# Tuning a helical minibinder against a Sphingomonas SixA phosphatase family protein

The starting design was a 67-residue, three-helix minibinder that laid its first helix across a loop-rich site on a SixA phosphatase family protein from Sphingomonas.

Target sequence: MKRLAVLRHAKSDWGDAQIDDHNRPLNERGWKAARCMGRELKQRGIKFDLVLASTAARVRETLDGLREKYDFGSAPIQFEPLMYTAGEAELLSLVRDLPESVHAPLLVGHNPGLEQLVKNLTRDDGRGLRGRIAHKYPTAAFALVELPAHRWADVESGSGELVELILPKDLD

Starting binder: MTALEWQFRDLIDELADDPGPNPAELKYVISALKELQDDPRVSPERREYYERLYRRFVERLEEAERR

Folding the sequences together gives this model.
Amino acid sequence: MKRLAVLRHAKSDWGDAQIDDHNRPLNERGWKAARCMGRELKQRGIKFDLVLASTAARVRETLDGLREKYDFGSAPIQFEPLMYTAGEAELLSLVRDLPESVHAPLLVGHNPGLEQLVKNLTRDDGRGLRGRIAHKYPTAAFALVELPAHRWADVESGSGELVELILPKDLD
Amino acid sequence: MTALEWQFRDLIDELADDPGPNPAELKYVISALKELQDDPRVSPERREYYERLYRRFVERLEEAERR
Repeated sequence: MKRLAVLRHAKSDWGDAQIDDHNRPLNERGWKAARCMGRELKQRGIKFDLVLASTAARVRETLDGLREKYDFGSAPIQFEPLMYTAGEAELLSLVRDLPESVHAPLLVGHNPGLEQLVKNLTRDDGRGLRGRIAHKYPTAAFALVELPAHRWADVESGSGELVELILPKDLD
Repeated sequence: MTALEWQFRDLIDELADDPGPNPAELKYVISALKELQDDPRVSPERREYYERLYRRFVERLEEAERR
């Protein structure tokens, strides 16, 4: 049983036009959402054994905000430059290249790649959590996908079930 | 998509659903969309899409500044 978690970075500060996008930080609402997400992950007892994250400042700061309320334990946090511009295909390739010793990875990154990945991996059975992201996968959204594949290399589109979903409106 | 388009897709997606972006955020998005419209590597179909978004965000900025 493979479990893949996907977190989109929290809300960014767009007020300074001179900041290079890679270095764009979170705004105050983004920091609050990241902390609340960390608290929610702790309360639900959700754990990871690897974190793969974009190198963007807003992703790093989302992780920093989570860490104020949530303990990643011994999970390594790996920053992957290619995740800054990765589309769904590149993200799926990263997932399929995961070591078999990894059972609960967390991806932290950007739309549209993350939204496309979550939607393409999960069945749309017209029920429950999947319907809640039919139109949008917003900033700070967290999804946990259960995949039937025995190996990461064998993960197929449409095969997964969305088993946890935490949206910003679920926080506070 | 070009790397420039990738940078602005995440931004545009984030702000499209914000119930109340401030004028500085709107001005930044409008500037980014104008750069995309002027980039010769952007396909005609994507250019037309950015032009429609540009008009929408200009309207939102004008409404925000009337308050």

All structures and outcomes here were computed, and no affinity was measured.

Binder W6 rested on target T85, A86, G87 and P112. Binder D10 formed salt bridges with target R8 and R58, while binder E14 reached target K11 and S12. Binder L11, L15, E25 and Y28 gathered around target W14. Each step made replacements in the incumbent, the best design up to that point, and was judged against it.

## The end of helix 1 and the loop after it

Step 1 combined Q to F at position 7, E to S at position 14 and L to F at position 15, and came out behind in the prediction. Binder Q7 had touched target D21, L15 had met target W14, and E14 had bonded to target K11 and S12. Serine is short and uncharged, so it probably could not stand in for glutamate, but the variant had no reliable pose to confirm that.

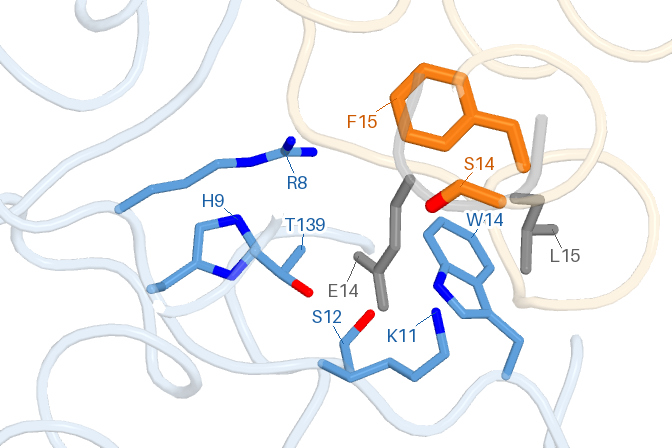
E to S at position 14 and L to F at position 15 near target K11, S12 and W14, with old side chains gray, new ones orange and target residues blue. Only one of the repeated predictions is pictured each time, with dashes for its possible hydrogen bonds; the discussion ignores those that don't recur across predictions.

Step 2, E to F at position 14 with D to M at position 18, also finished behind. Both binder acids had paired with target K11, and D18 with target R29 too. Hydrophobic side chains cannot make those salt bridges, a plausible reason why no dependable placement emerged.

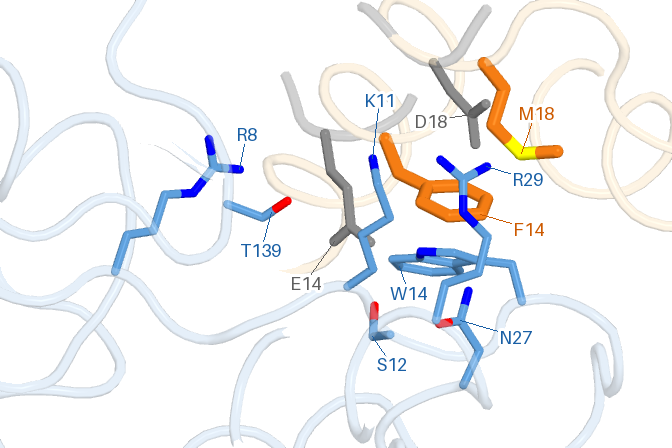
E to F at position 14 and D to M at position 18 near target K11, S12 and R29.

## Helix 3

Step 3 tried Y to E at position 49 and came out ahead in the prediction. Neither side chain had a lasting contact with the target. Elsewhere, binder A3 and Q7 picked up target T85 and Y84, and binder E14 traded its salt bridge with target K11 for a backbone hydrogen bond. Any effect was presumably indirect, since the contacts offered no clear explanation. E49 was carried forward.

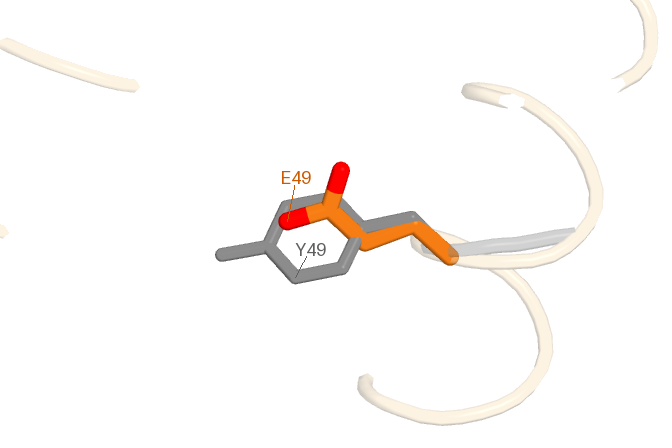
Y to E at position 49, with the old binder laid onto the new pose and no target residue close enough to draw.

## The binding face of helices 1 and 2

With E to I at position 14 and A to V at position 24, step 4 fell far behind. In the incumbent, binder E14 hydrogen-bonded to target S12 and paired with target R24, whereas binder A24 only grazed target W14. The variant could not be placed reliably. Isoleucine's lack of polar groups was the likelier cause, though valine was not tested separately.

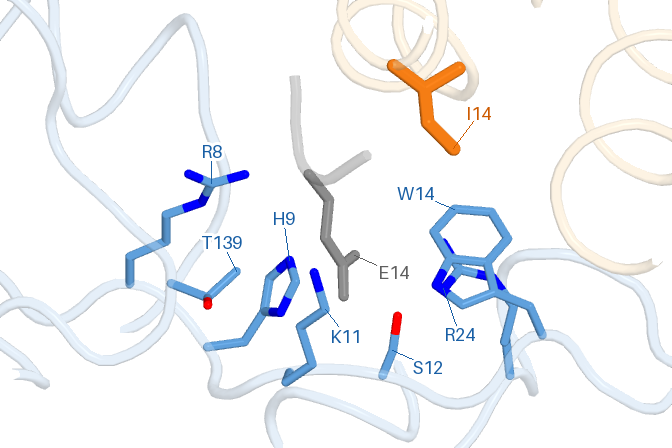
E to I at position 14 near target K11, S12 and R24, with the variant laid onto the earlier design's pose.

Step 5 changed R to Y at position 9, and the prediction put it behind. Tyrosine leaned on target P112 just as arginine had. Aromatic rings often sit well against proline, but this one found no additional partner, and the contacts did not account for the drop.

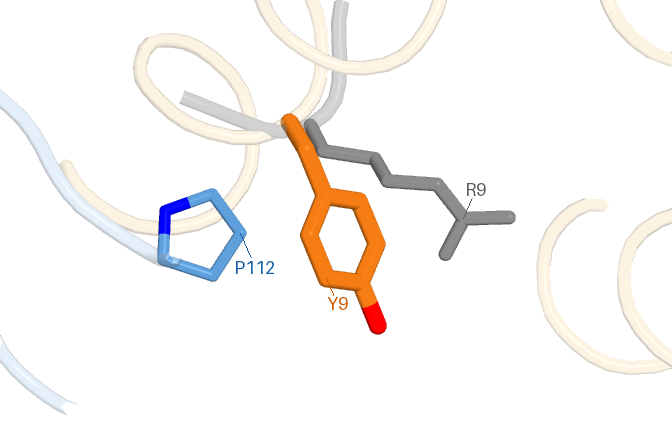
R to Y at position 9 beside target P112.

Step 6 paired L to Y at position 11 with Y to D at position 28 and landed far behind. Both original residues had lain against target W14, and binder Y28 had also reached target A17, R24 and the backbone of I19. No trustworthy pose remained. Tyrosine may have crowded the tryptophan, or aspartate may have removed a useful aromatic surface.

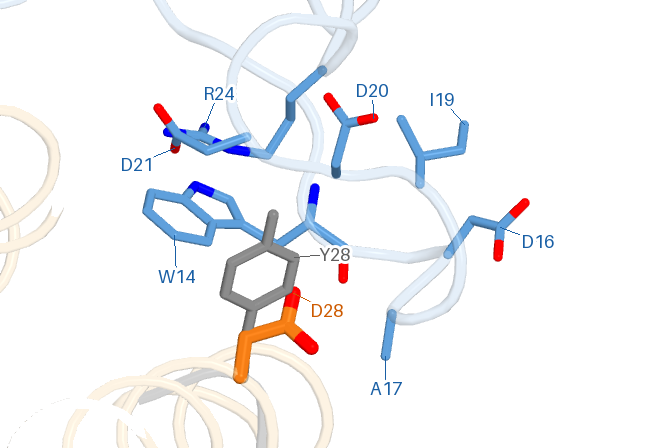
Y to D at position 28 near target W14, A17, I19 and R24, with the variant laid onto the earlier design's pose.

D to N at position 10 and E to R at position 25 left step 7 far behind as well. Binder D10 had bridged target R8 and R58 and hydrogen-bonded to target H110, while binder E25 had touched target W14. Asparagine keeps aspartate's shape without its charge, a likely handicap between arginines. However, the model gave no firm pose, and the charge reversal at position 25 could have contributed.

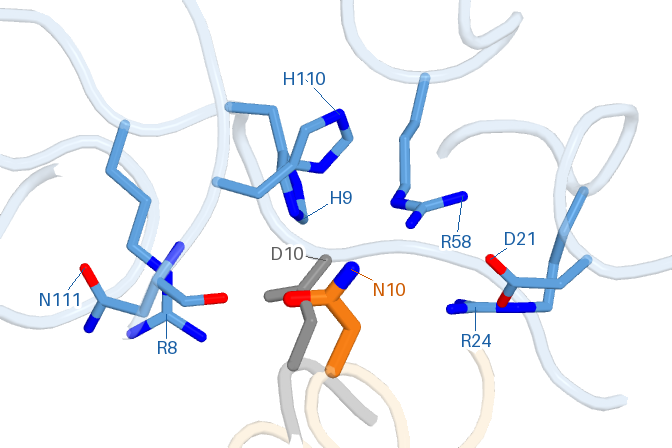
D to N at position 10 among target R8, H9, R58 and H110.

Step 8 made L to I at position 11, E to Q at position 14 and D to E at position 18, and came out behind. Binder I11 still touched target W14, and binder E18 kept the salt bridge to target K11. Binder Q14 held onto the backbone of target S12 and gained a hydrogen bond to target W14, but lost the bond to the serine side chain and the salt bridge to target R24. That suggested the charge mattered, without isolating it.

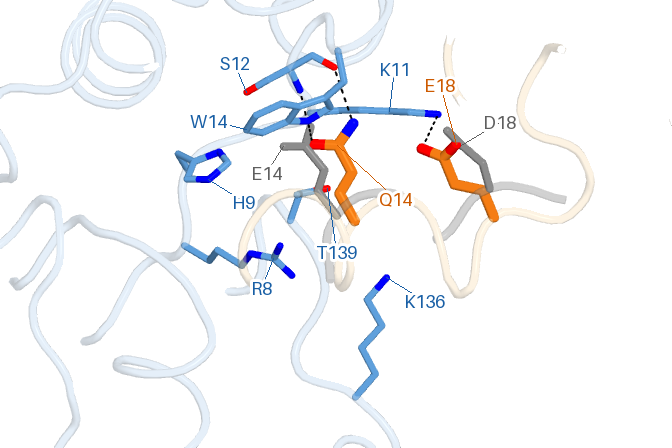
E to Q at position 14 and D to E at position 18 near target K11, S12 and W14.

## Around target W14 and P112

In step 9, E to D at position 25 came out behind the incumbent. The shorter acid still met target W14, but binder E14 lost its contact with that residue and its backbone bond to target K11. Binder D10 gained bonds, so the mixed changes left the cause unclear.

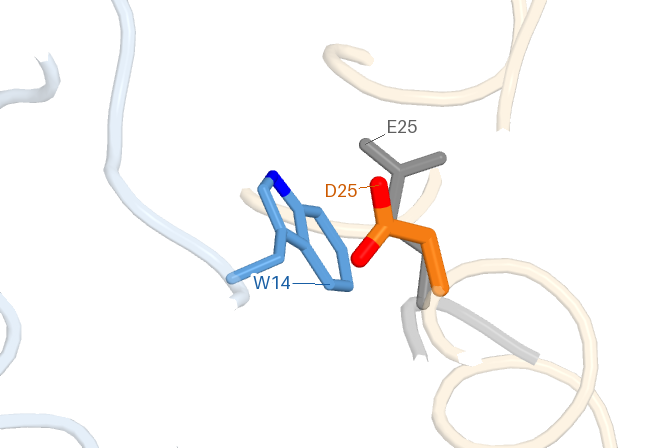
E to D at position 25 beside target W14.

The prediction placed step 10, L to F at position 15, behind too. Phenylalanine touched target W14 as leucine had, while binder Y28 lost its hydrogen bond to the backbone of target I19. The larger ring may have shifted the fit without adding anything useful.

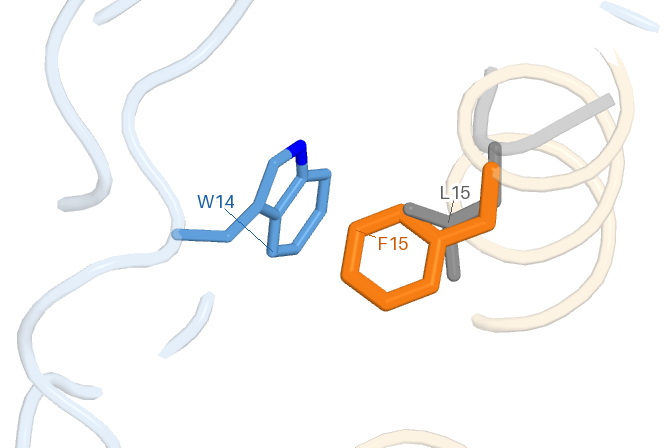
L to F at position 15 beside target W14.

Step 11 brought together L to A at position 11, E to D at position 25 and K to R at position 27, and it came out ahead. Alanine still reached target W14. Binder D25 now hydrogen-bonded to the backbone of target W14 and G15, though it sat near the like charge of target D13. Position 27 had no persistent target contact before or after. Since D25 alone had trailed, the gain presumably depended on its companions, perhaps because alanine let the target loop settle closer. All three replacements were kept.

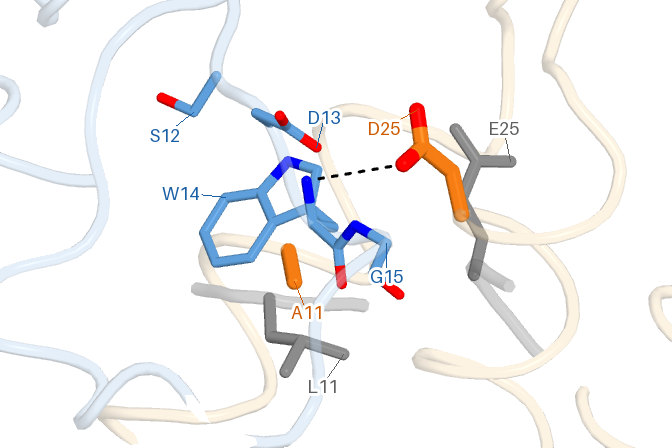
L to A at position 11 and E to D at position 25 near target D13, W14 and G15.

Step 12 repeated R to Y at position 9 on the new incumbent and again came out behind. The ring touched target N111 as well as P112, while binder E14 lost a hydrogen bond to target W14. Arginine was thus preferred in both backgrounds, possibly for its charge or flexibility, though it showed no salt bridge to the target.

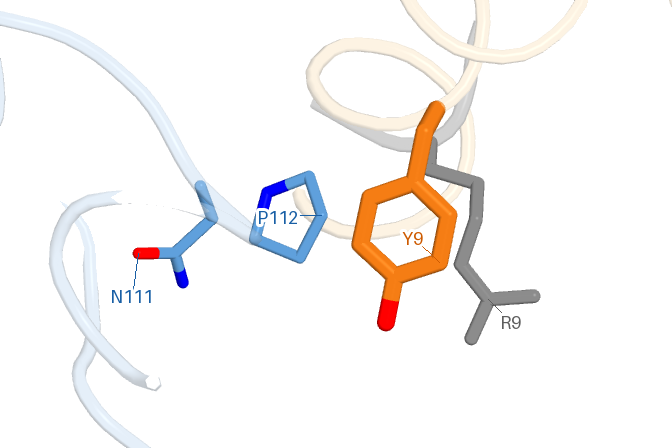
R to Y at position 9 beside target N111 and P112.

D to G at position 25 moved step 13 ahead in the prediction. Glycine gave up the hydrogen bonds to the target backbone and hardly brushed target W14, but it also removed the acid next to target D13. Binder A3 and Q7 regained contacts with target T85 and Y84 that had lapsed in step 11. Relief of repulsion or crowding may have outweighed the lost bonds, and G25 was retained.

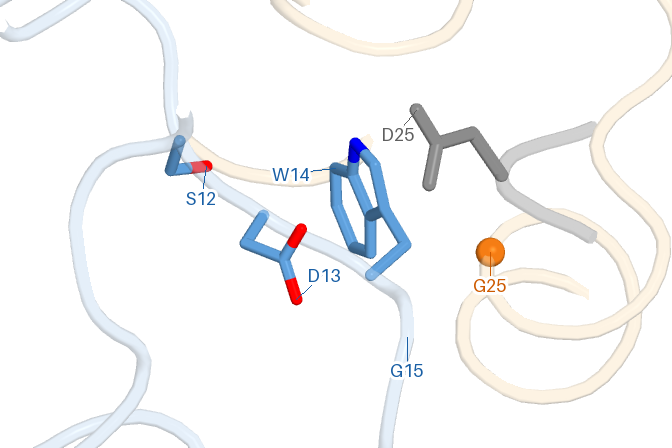
D to G at position 25 near target D13, W14 and G15.

Step 14, F to Y at position 8 plus N to T at position 22, came out ahead. Neither aromatic residue at position 8 engaged the target consistently. Binder N22 had rested against target W14, whereas threonine only skimmed it, and binder Y28 lost a hydrogen bond to target D21. These contacts did not explain the gain or show which replacement produced it. Both entered the incumbent.

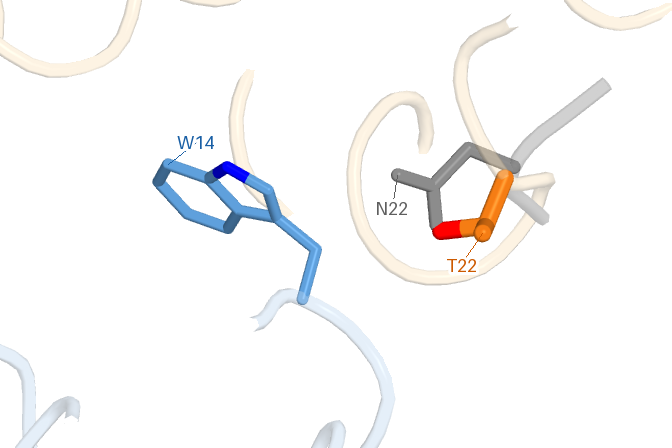
N to T at position 22 beside target W14.

Step 15 introduced G to Q at position 25 and R to A at position 66, and dropped far behind. Glutamine restored contact with target W14, while binder L15 lost its own. Position 66, on helix 3, made no regular target contact either way. Crowding by the neutral glutamine was plausible, but an indirect effect of losing the arginine could not be excluded.

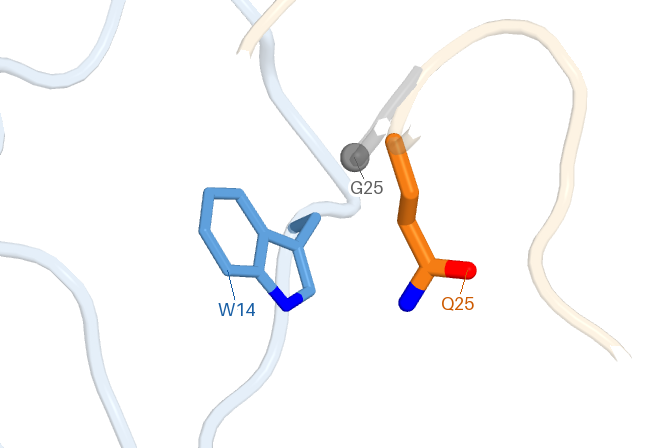
G to Q at position 25 beside target W14.

## Along helix 1

Step 16 combined A to E at position 3, W to F at position 6 and P to A at position 21, and came out about level in the prediction. Binder E3 touched target T85 as alanine had, and binder position 21 stayed clear of the interface. Phenylalanine covered target T85, A86, G87 and P112 but no longer reached Q116. A smaller ring seemed adequate in this combination, and the incumbent stayed.

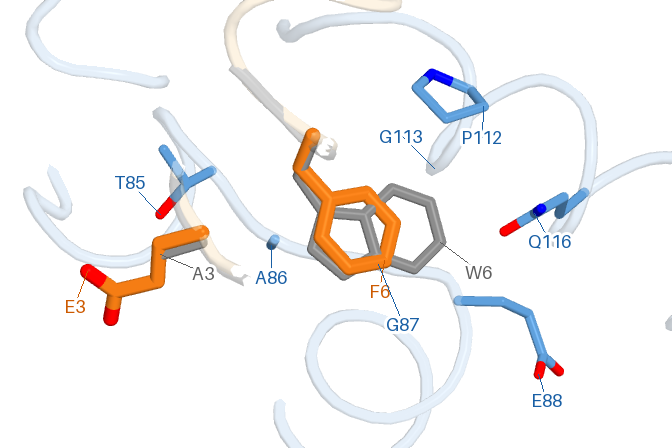
A to E at position 3 and W to F at position 6 near target T85, A86, G87, P112 and Q116.

W to S at position 6 with D to F at position 13 sent step 17 far behind. Serine replaced the tryptophan's broad contact with a hydrogen bond to the backbone of target T85. Binder D13 had formed a salt bridge with target R8 and a hydrogen bond to target N111, despite the nearby acid of target E115, whereas phenylalanine found no stable partner. Either loss could have been costly.

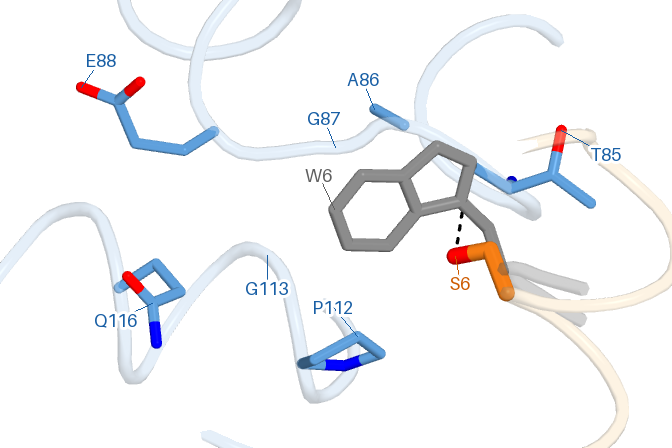
W to S at position 6 near target T85, A86, G87 and P112.

Step 18 made A to N at position 3, E to H at position 14 and Y to I at position 28, and came out far behind. Binder A3 had touched target T85, E14 had hydrogen-bonded to target S12, and Y28 had lain against target W14 and D21. With no credible pose for the variant, losing the acid or the aromatic ring could only be suspected as the cause.

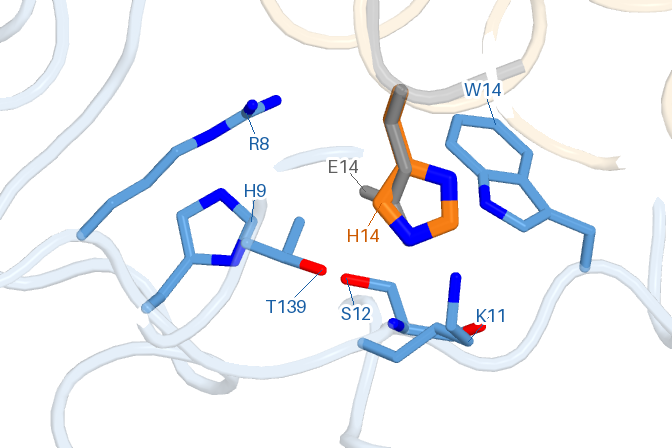
E to H at position 14 near target K11, S12 and T139.

## What this target wants from a binder

The best design was the one from step 14, which had a confidently modelled interface and came out far ahead of the start in the prediction. It carried Y8, A11, T22, G25, R27 and E49.

Final binder: MTALEWQYRDAIDELADDPGPTPAGLRYVISALKELQDDPRVSPERREEYERLYRRFVERLEEAERR

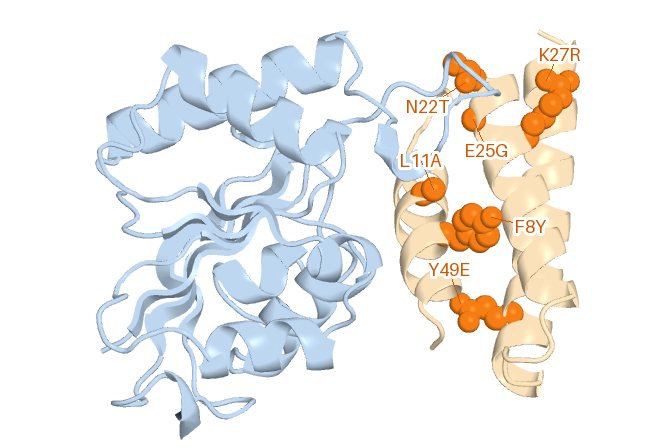
The whole final complex, with the target pale blue, the binder pale orange and side chains that differ from the start as orange spheres.

The predictions favored an acidic face on helix 1. Binder D10 engaged target R8, R58, H9 and H110, binder D13 met target R8 and N111, binder E14 bonded to target S12, and binder D18 paired with target K11. Every variant that removed one of these acids fell behind, although each carried other replacements too.

They also favored an aromatic ring at binder position 6 over target T85 to G87 and P112, either tryptophan or possibly phenylalanine, with arginine at position 9. Around target W14, the preferred binder arrangement was L15 and Y28, with small residues at positions 11 and 25.

The choices to avoid, going by the predictions, were neutral or hydrophobic substitutes for those acids, tyrosine at position 9, phenylalanine at position 15 and probably added bulk at positions 11 and 25.